# Nanobody contacts on a RelE/ParE family toxin

The target is a type II toxin-antitoxin system RelE/ParE family toxin from Pseudomonadota: MTTAKVIFGPEVDAAMVRLIDFVSVDEIPDVVHFLEQVQTRLVKALATFPQSGAPFQGDVRMFAVSGYTFLYEYHAPTNEVHILSMIAPGQDWR

The starting binder is a 113-residue nanobody (VHH): DVQLVESGGGLVQPGGSLRLSCAASESISNFLYIAWYRQGPGEQRELVAVIILLNRTKYADSVKGRFTISRDNAKNMVYLLMSNLRPEDTAVYYCNRSDDGPWGQGTQVTVSS

Co-folded model of the target and the binder:
């Protein structure tokens, strides 16, 4: 079984930066370590089962890991998962 | 899997400058963050500076305005430029992409009053 390539878009980077901007310097290693674990779980799930996320709008699906919600699209011709955004727990996504 | 090797430490007088280097054994383009830590004699290791993604930097209050972290992805290098050094900056300095290891040997910085 060929696993999909998971690609993180610039809005995910921006969301991480916003989240980390409110974290004290002393807490950054713990927060980053946790976020890397969340990303690892997301990649493992969606690389193996790209269509496992719930339908959201149009071709966009959503997948939750550890309270974080990821919006993504799966591009079957290239076997790529494009992660479009990351929504933190308790964040107002509207 | 990634090995990070620190260098550039030495003995310097108060008010002096040093640039520390962190060489990676593979591409650092995809690292979420890379940080410099330091550990003084009998002290716990503390975070000094972090560069997150490509260019977001944060610093401990004790070094803000004096230290600058930067990265060069083409050379797989991370740097810590230290200015206006004080005796309190004396420590072994480590770079890492994680706070729980593995740690390299570090590079000793000694600021002698």
């Amino acid at each position: 079984m060929t696993t999909a390539k998971v690609i993180f878009g610039p809005e995910v980077d921006a969301a991480m930066v916003r989240l980390i901007d409110f974290v004290s310097v002393d807490e950054i290693p713990d927060v980053v370590h946790f976020l890397e674990q969340v990303q690892t779980r997301l990649v493992k799930a969606l690389a193996t089962f790209p269509q496992s996320g719930a339908p959201f709008q149009g071709d966009v699906r959503m997948f939750a890991v550890s309270g974080y919600t990821f919006l993504y699209e799966y591009h079957a011709p290239t076997n790529e998962v494009h992660i479009l955004s990351m929504i933190a727990p308790g964040q107002d996504w509207r | 899997d990634v090995q990070l090797v620190e260098s550039g430490g030495g003995l310097v007088q108060p008010g002096g400058s040093l640039r520390l280097s962190c060489a990676a054994s593979e591409s650092i383009s995809n690292f979420l963050y890379i940080a410099w830590y330091r550990q003084g004699p009998g002290e716990q290791r503390e975070l000094v500076a972090v560069i997150i993604l490509l260019n977001r930097t944060k610093y401990a209050d004790s070094v803000k305005g004096r230290f600058t972290i930067s990265r060069d992805n083409a050379k797989n290098m991370v740097y810590l430029l230290m200015s206006n050094l004080r005796p309190e900056d004396t420590a072994v300095y480590y770079c890492n992409r994680s706070d729980d290891g593995p740690w390299g040997q570090g590079t000793q910085v000694t600021v002698s009053s």

The site is mostly helical. The target presents hydrophobic side chains such as M16, V17, I20, I28 and V32 among the acidic D13, D21, D30 and E36, with a short loop at V23 and S24. Residues are numbered sequentially along each chain, without an antibody numbering scheme. All structures and binding outcomes here are computed, and none is measured.

## CDR2 near the target loop

The first variant carries Y59Q, at a binder tyrosine that only grazes target V25. It ranks about level with the starting design, which remains the template, meaning the best design so far and the basis of the next variant. Glutamine grazes V25 too, so the ring probably contributes little.

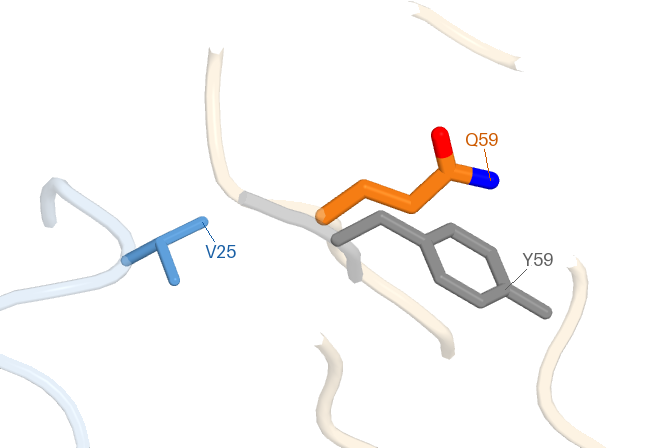
Y59Q beside target V25, with the old side chain gray, the new one orange and target residues blue. The close-ups each come from a single predicted structure, whose polar contacts are dashed; a bond that most other predictions lack is treated as absent in the text.

K58V replaces a lysine that hydrogen-bonds to the target backbone at I20, D21 and V23 and rests against I28. The mutation is predicted to be harmful and is dropped. The variant cannot be placed reliably on the target, but a likely cause is that valine has neither the reach nor the donor group to bond with those carbonyls.

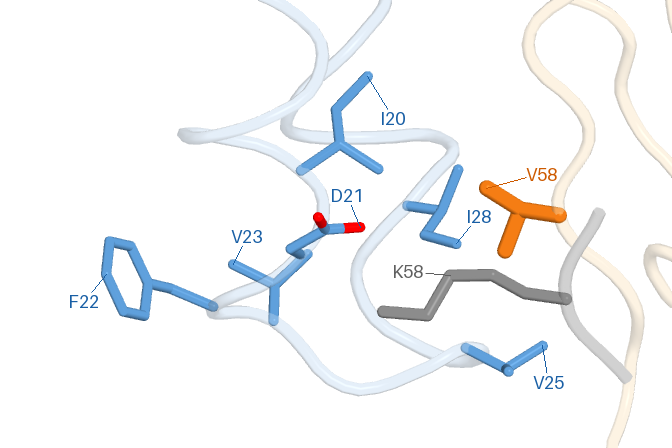
K58V with target I20, D21, F22, V23, V25 and I28.

## The CDR loops across the helices

In CDR1, N30R changes an asparagine that has no consistent contact with the target. This variant ranks higher and becomes the template. The arginine lies against target F8, forms a salt bridge with D13 and hydrogen-bonds to Q39. Its length and charge apparently let it recruit partners that asparagine cannot reach.

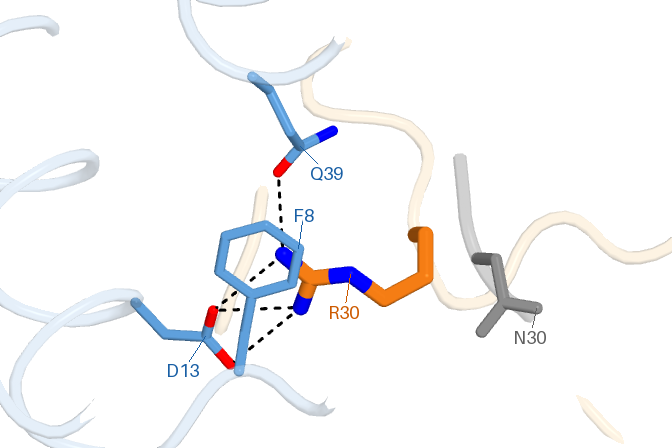
N30R with target F8, D13 and Q39.

Binder L53, in CDR2, sits against target D13 and M16. With L53F the design ranks far lower, so leucine stays. No dependable pose emerges, which leaves the cause uncertain, though the rigid ring may be a poor fit for a space that suits leucine.

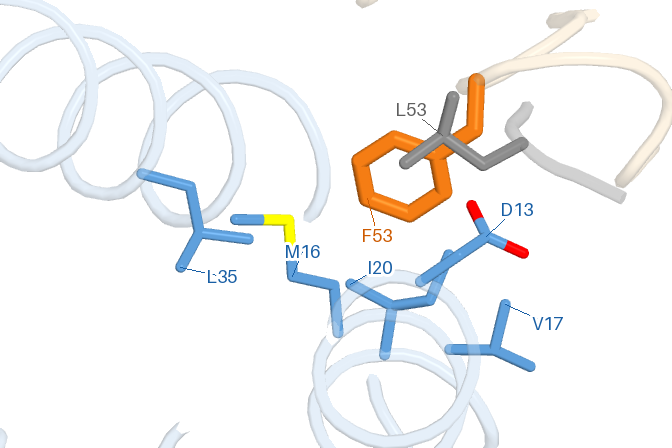
L53F with target D13, M16, V17, I20 and L35.

Y33A removes a CDR1 ring that touches target I28, P29 and V32. It is predicted to be helpful and is carried forward. Alanine retains only the V32 contact, while binder V50 settles against target I28. The tyrosine may have been crowding this surface, in which case a smaller residue would let its neighbors sit better.

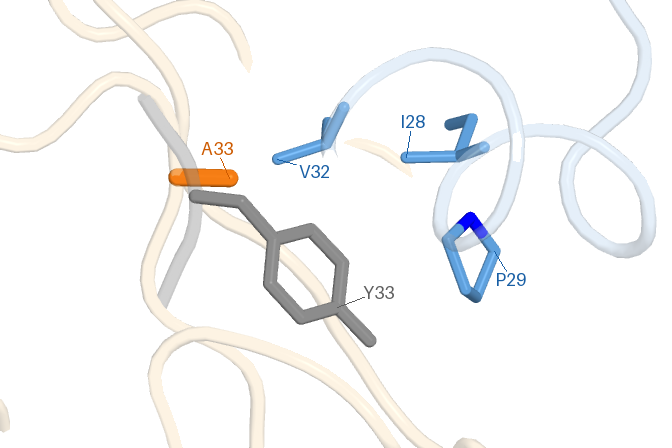
Y33A with target I28, P29 and V32.

In CDR3, D100R reverses the charge of an aspartate that just brushes target H33. The result ranks higher and takes over as template. Arginine leans on H33 and forms a salt bridge with target D30. The benefit may come as much from removing a negative charge near an acidic surface as from the bridge itself.

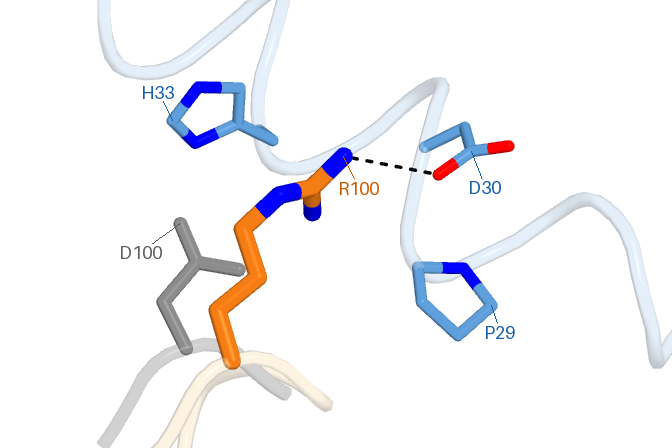
D100R with target P29, D30 and H33.

L32I moves the branch point of a CDR1 side chain that contacts target L35 and E36. The mutation is predicted to be helpful and joins the template. Isoleucine keeps those partners, adds target M16, V32 and Q39, and hydrogen-bonds to E36 through its backbone. Binder R30 renews its contacts with target F8 and Q39, while binder K58 loses contacts at V23 and V25. The new shape seems to seat CDR1 more snugly against the helices.

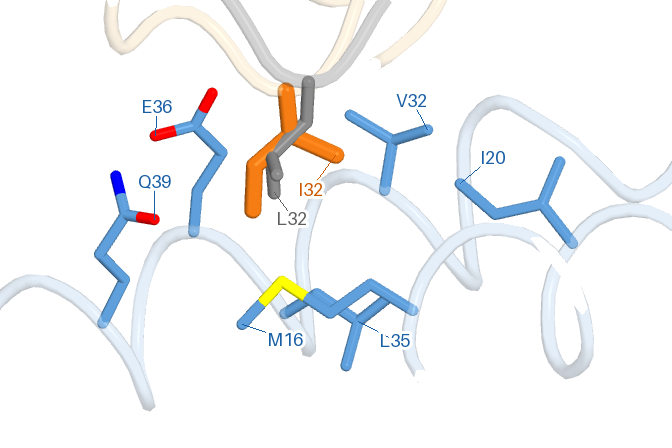
L32I with target M16, I20, V32, L35, E36 and Q39.

## The CDR2 face and the CDR3 edge

V50A shortens a CDR2 valine that rests on target I28. The ranking hardly moves, and the template keeps valine. Alanine makes no lasting contact, and binder R100 loses a hydrogen bond to target H33, suggesting that neither interaction is essential.

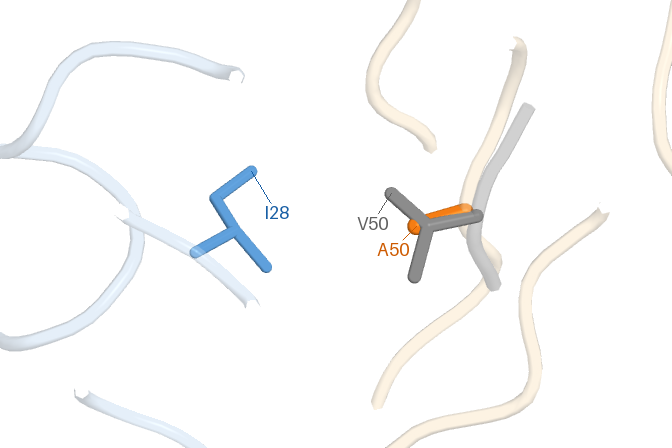
V50A beside target I28.

Nearby, I52V trims a side chain lying across target V17 and I20. This is predicted to be harmless but brings no gain, so it is not kept. Valine reaches only I20, and binder I32 slips off target V32. Position 52 appears to tolerate some variation among aliphatic residues.

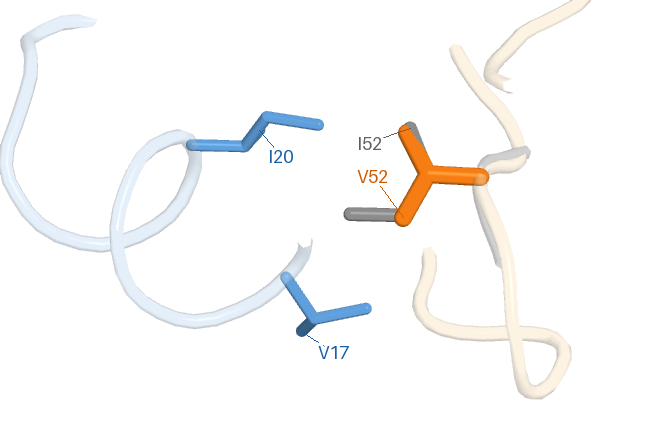
I52V with target V17 and I20.

L53I swaps the leucine on target D13 and M16 for its isomer. The variant ranks lower and is set aside. Isoleucine touches both residues and V17 as well, but binder L54 leaves target A14, and framework L47 shifts from target P29 to V25. Branching close to the backbone may nudge the loop out of position, so an extra contact need not mean a better fit.

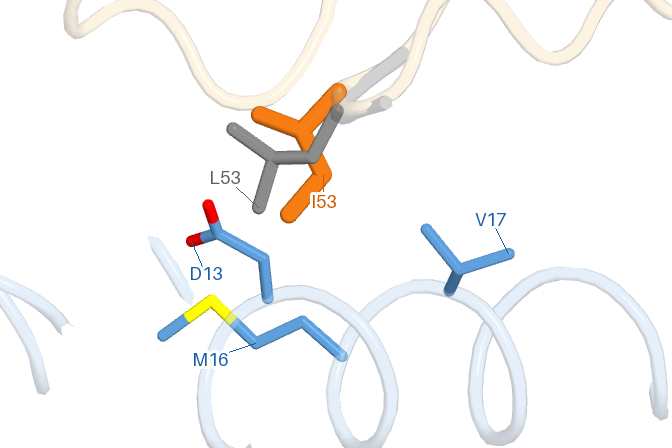
L53I with target D13, M16 and V17.

The next variant combines L54A, R56Y and D99K. In the template, L54 covers target D13, A14 and V17; R56 touches target V17 and forms a salt bridge with D21; and D99 lies on target P29, near the like-charged D30. The combination ranks far lower, and none of it is retained.

Binder A54 has no stable contact. Y56 lies against target V17 and D21, with a hydrogen bond replacing the salt bridge, and K99 stays on target P29 while pairing with D30. Binder L47 and K58 gain contacts near the target loop, but R30 loses target F8, the D13 bridge and its backbone bond to Q39. Losses around D13 and D21 plausibly outweigh the new charge pair, although no single mutation can be blamed.

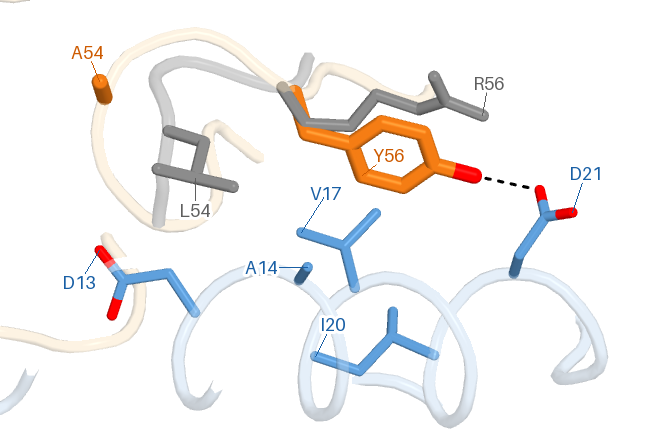
R56Y and L54A with target D13, A14, V17, I20 and D21.

I52L, K58R and S98G also come together. Beforehand, I52 contacts target V17 and I20, K58 touches target I28 and forms a salt bridge with D21, and S98 has no regular partner. This variant ranks higher, and all three mutations enter the template.

Binder L52 keeps the same partners, G98 stays off the target, and L54 loses target V17. R58 preserves the D21 bridge, hydrogen-bonds to the target backbone at I20 and V23, and lies along V25 and I28. Arginine's ability to donate hydrogen bonds in several directions is a reasonable explanation, but its effect cannot be separated from the other two changes.

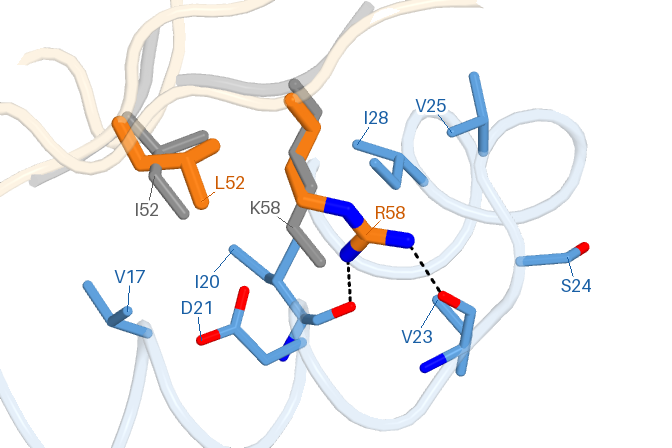
K58R and I52L with target V17, I20, D21, V23, S24, V25 and I28.

## CDR3 beside target D30 and H33

R100N replaces the arginine that pairs with target D30 and rests on H33. It is predicted to be harmless, with no advantage, and the template is unchanged. Asparagine touches target P29 instead. Binder D99 moves away from target P29 and D30 onto H33, and binder R30 adds packing against Q39. Relief of the repulsion at D99 may offset the lost bridge.

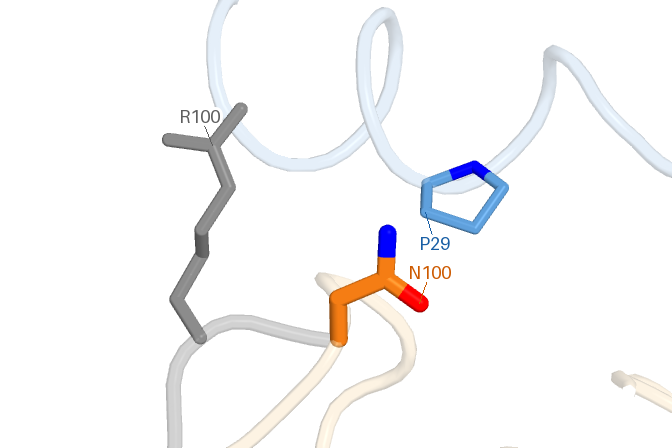
R100N beside target P29, with the old binder laid onto the new pose.

R100Y puts a ring in place of the same arginine at target D30 and H33. The variant ranks about the same, so arginine remains. Tyrosine keeps the H33 contact without a salt bridge. Since both neutral replacements match arginine, the earlier gain from D100R probably owes most to the removal of aspartate.

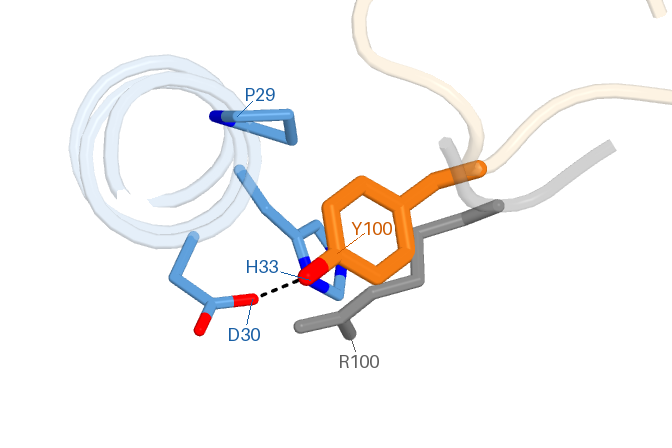
R100Y with target P29, D30 and H33.

## CDR1 and CDR2 around target D13 and M16

L53N puts a polar amide where leucine meets target D13 and M16. It is predicted to be harmful and is discarded. Asparagine hydrogen-bonds to D13 but gives up M16, and binder R30 loses target F8, the D13 bridge and its backbone bond to Q39. Taken with L53F and L53I, this suggests that the position needs both the hydrophobicity and the shape of leucine.

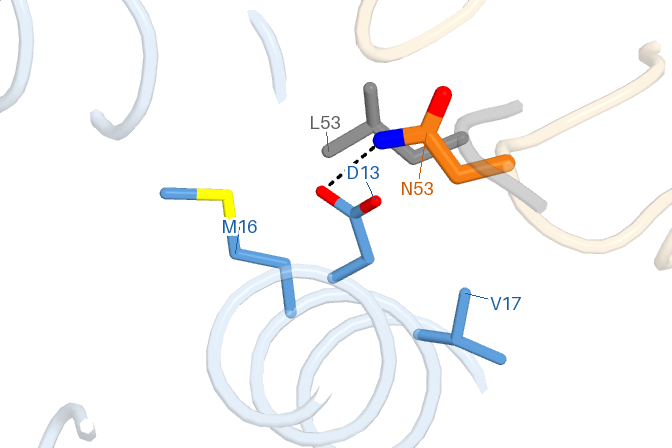
L53N with target D13, M16 and V17.

L54Y enlarges the neighboring leucine, which lies on target D13 and A14. The design ranks far lower, and the template stands. Tyrosine stays on D13 and hydrogen-bonds to the backbone of target P10, but leaves A14. Although binder R97 gains contact with target E36, L53 comes off M16, and R30 and I32 lose their backbone bonds to target Q39 and E36. Making room for the ring seems to unsettle both CDR1 and CDR2.

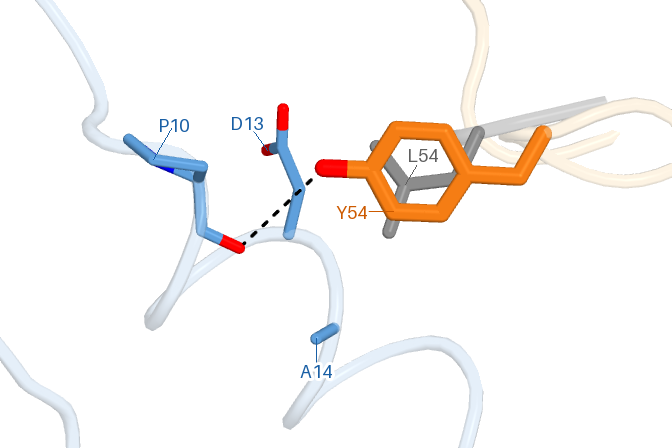
L54Y with target P10, D13 and A14.

I32F replaces the isoleucine that contacts target M16, L35, E36 and Q39 and bonds to E36 through its backbone. The mutation is predicted to be very harmful and is not adopted. Phenylalanine spreads onto target V17, I20 and V32 but loses Q39 and the backbone bond. Binder R30 also loses its backbone bond to Q39, L53 leaves target M16, and R58 loses its bridge to target D21. The ring probably acts as a wedge, gaining contacts at its neighbors' expense.

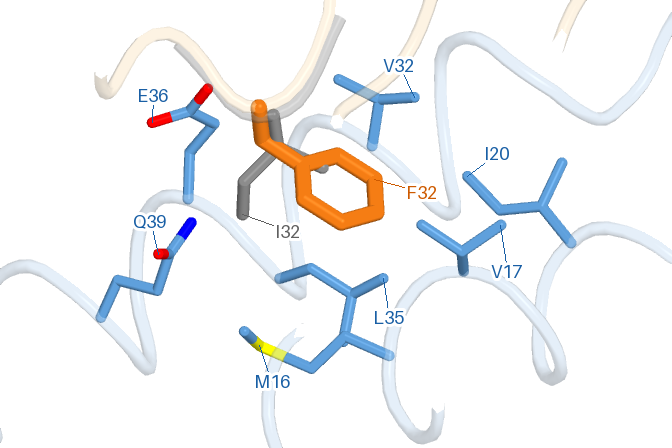
I32F with target M16, V17, I20, V32, L35, E36 and Q39.

## The whole interface

The best design carries N30R, L32I, Y33A, I52L, K58R, S98G and D100R. It ranks far higher than the start, and its interface is predicted with confidence.

Its sequence is: DVQLVESGGGLVQPGGSLRLSCAASESISRFIAIAWYRQGPGEQRELVAVILLLNRTRYADSVKGRFTISRDNAKNMVYLLMSNLRPEDTAVYYCNRGDRGPWGQGTQVTVSS

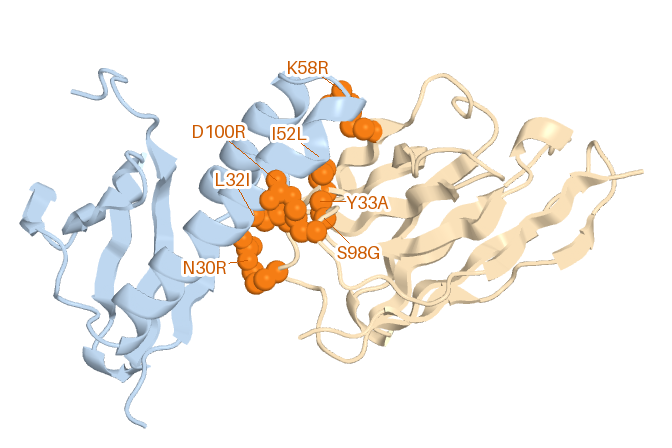
The final complex, with the target pale blue, the binder pale orange and side chains that differ from the start as orange spheres.

The predictions favor a closely fitted aliphatic center, with binder I32 against target M16, L35 and E36, and leucines at 53 and 54 over target D13, A14 and M16. Alanine is preferred to tyrosine at binder position 33, while 50 and 52 tolerate smaller aliphatic side chains.

Around that center, they favor long, basic side chains facing the target's acids and backbone carbonyls. Binder R30 reaches target D13 and Q39, and arginine or lysine at 58 engages D21 and the adjoining backbone. Binder R56 and R97 pair with target D21 and E36, though neither is tested alone. Position 100 does about equally well with arginine, asparagine or tyrosine.

The changes to avoid, by these predictions, are aromatic rings at binder positions 32, 53 and 54, isoleucine or asparagine at 53, a short nonpolar residue at 58, and aspartate at 100. A side chain that gains contacts can still lower the ranking when those around it are lost.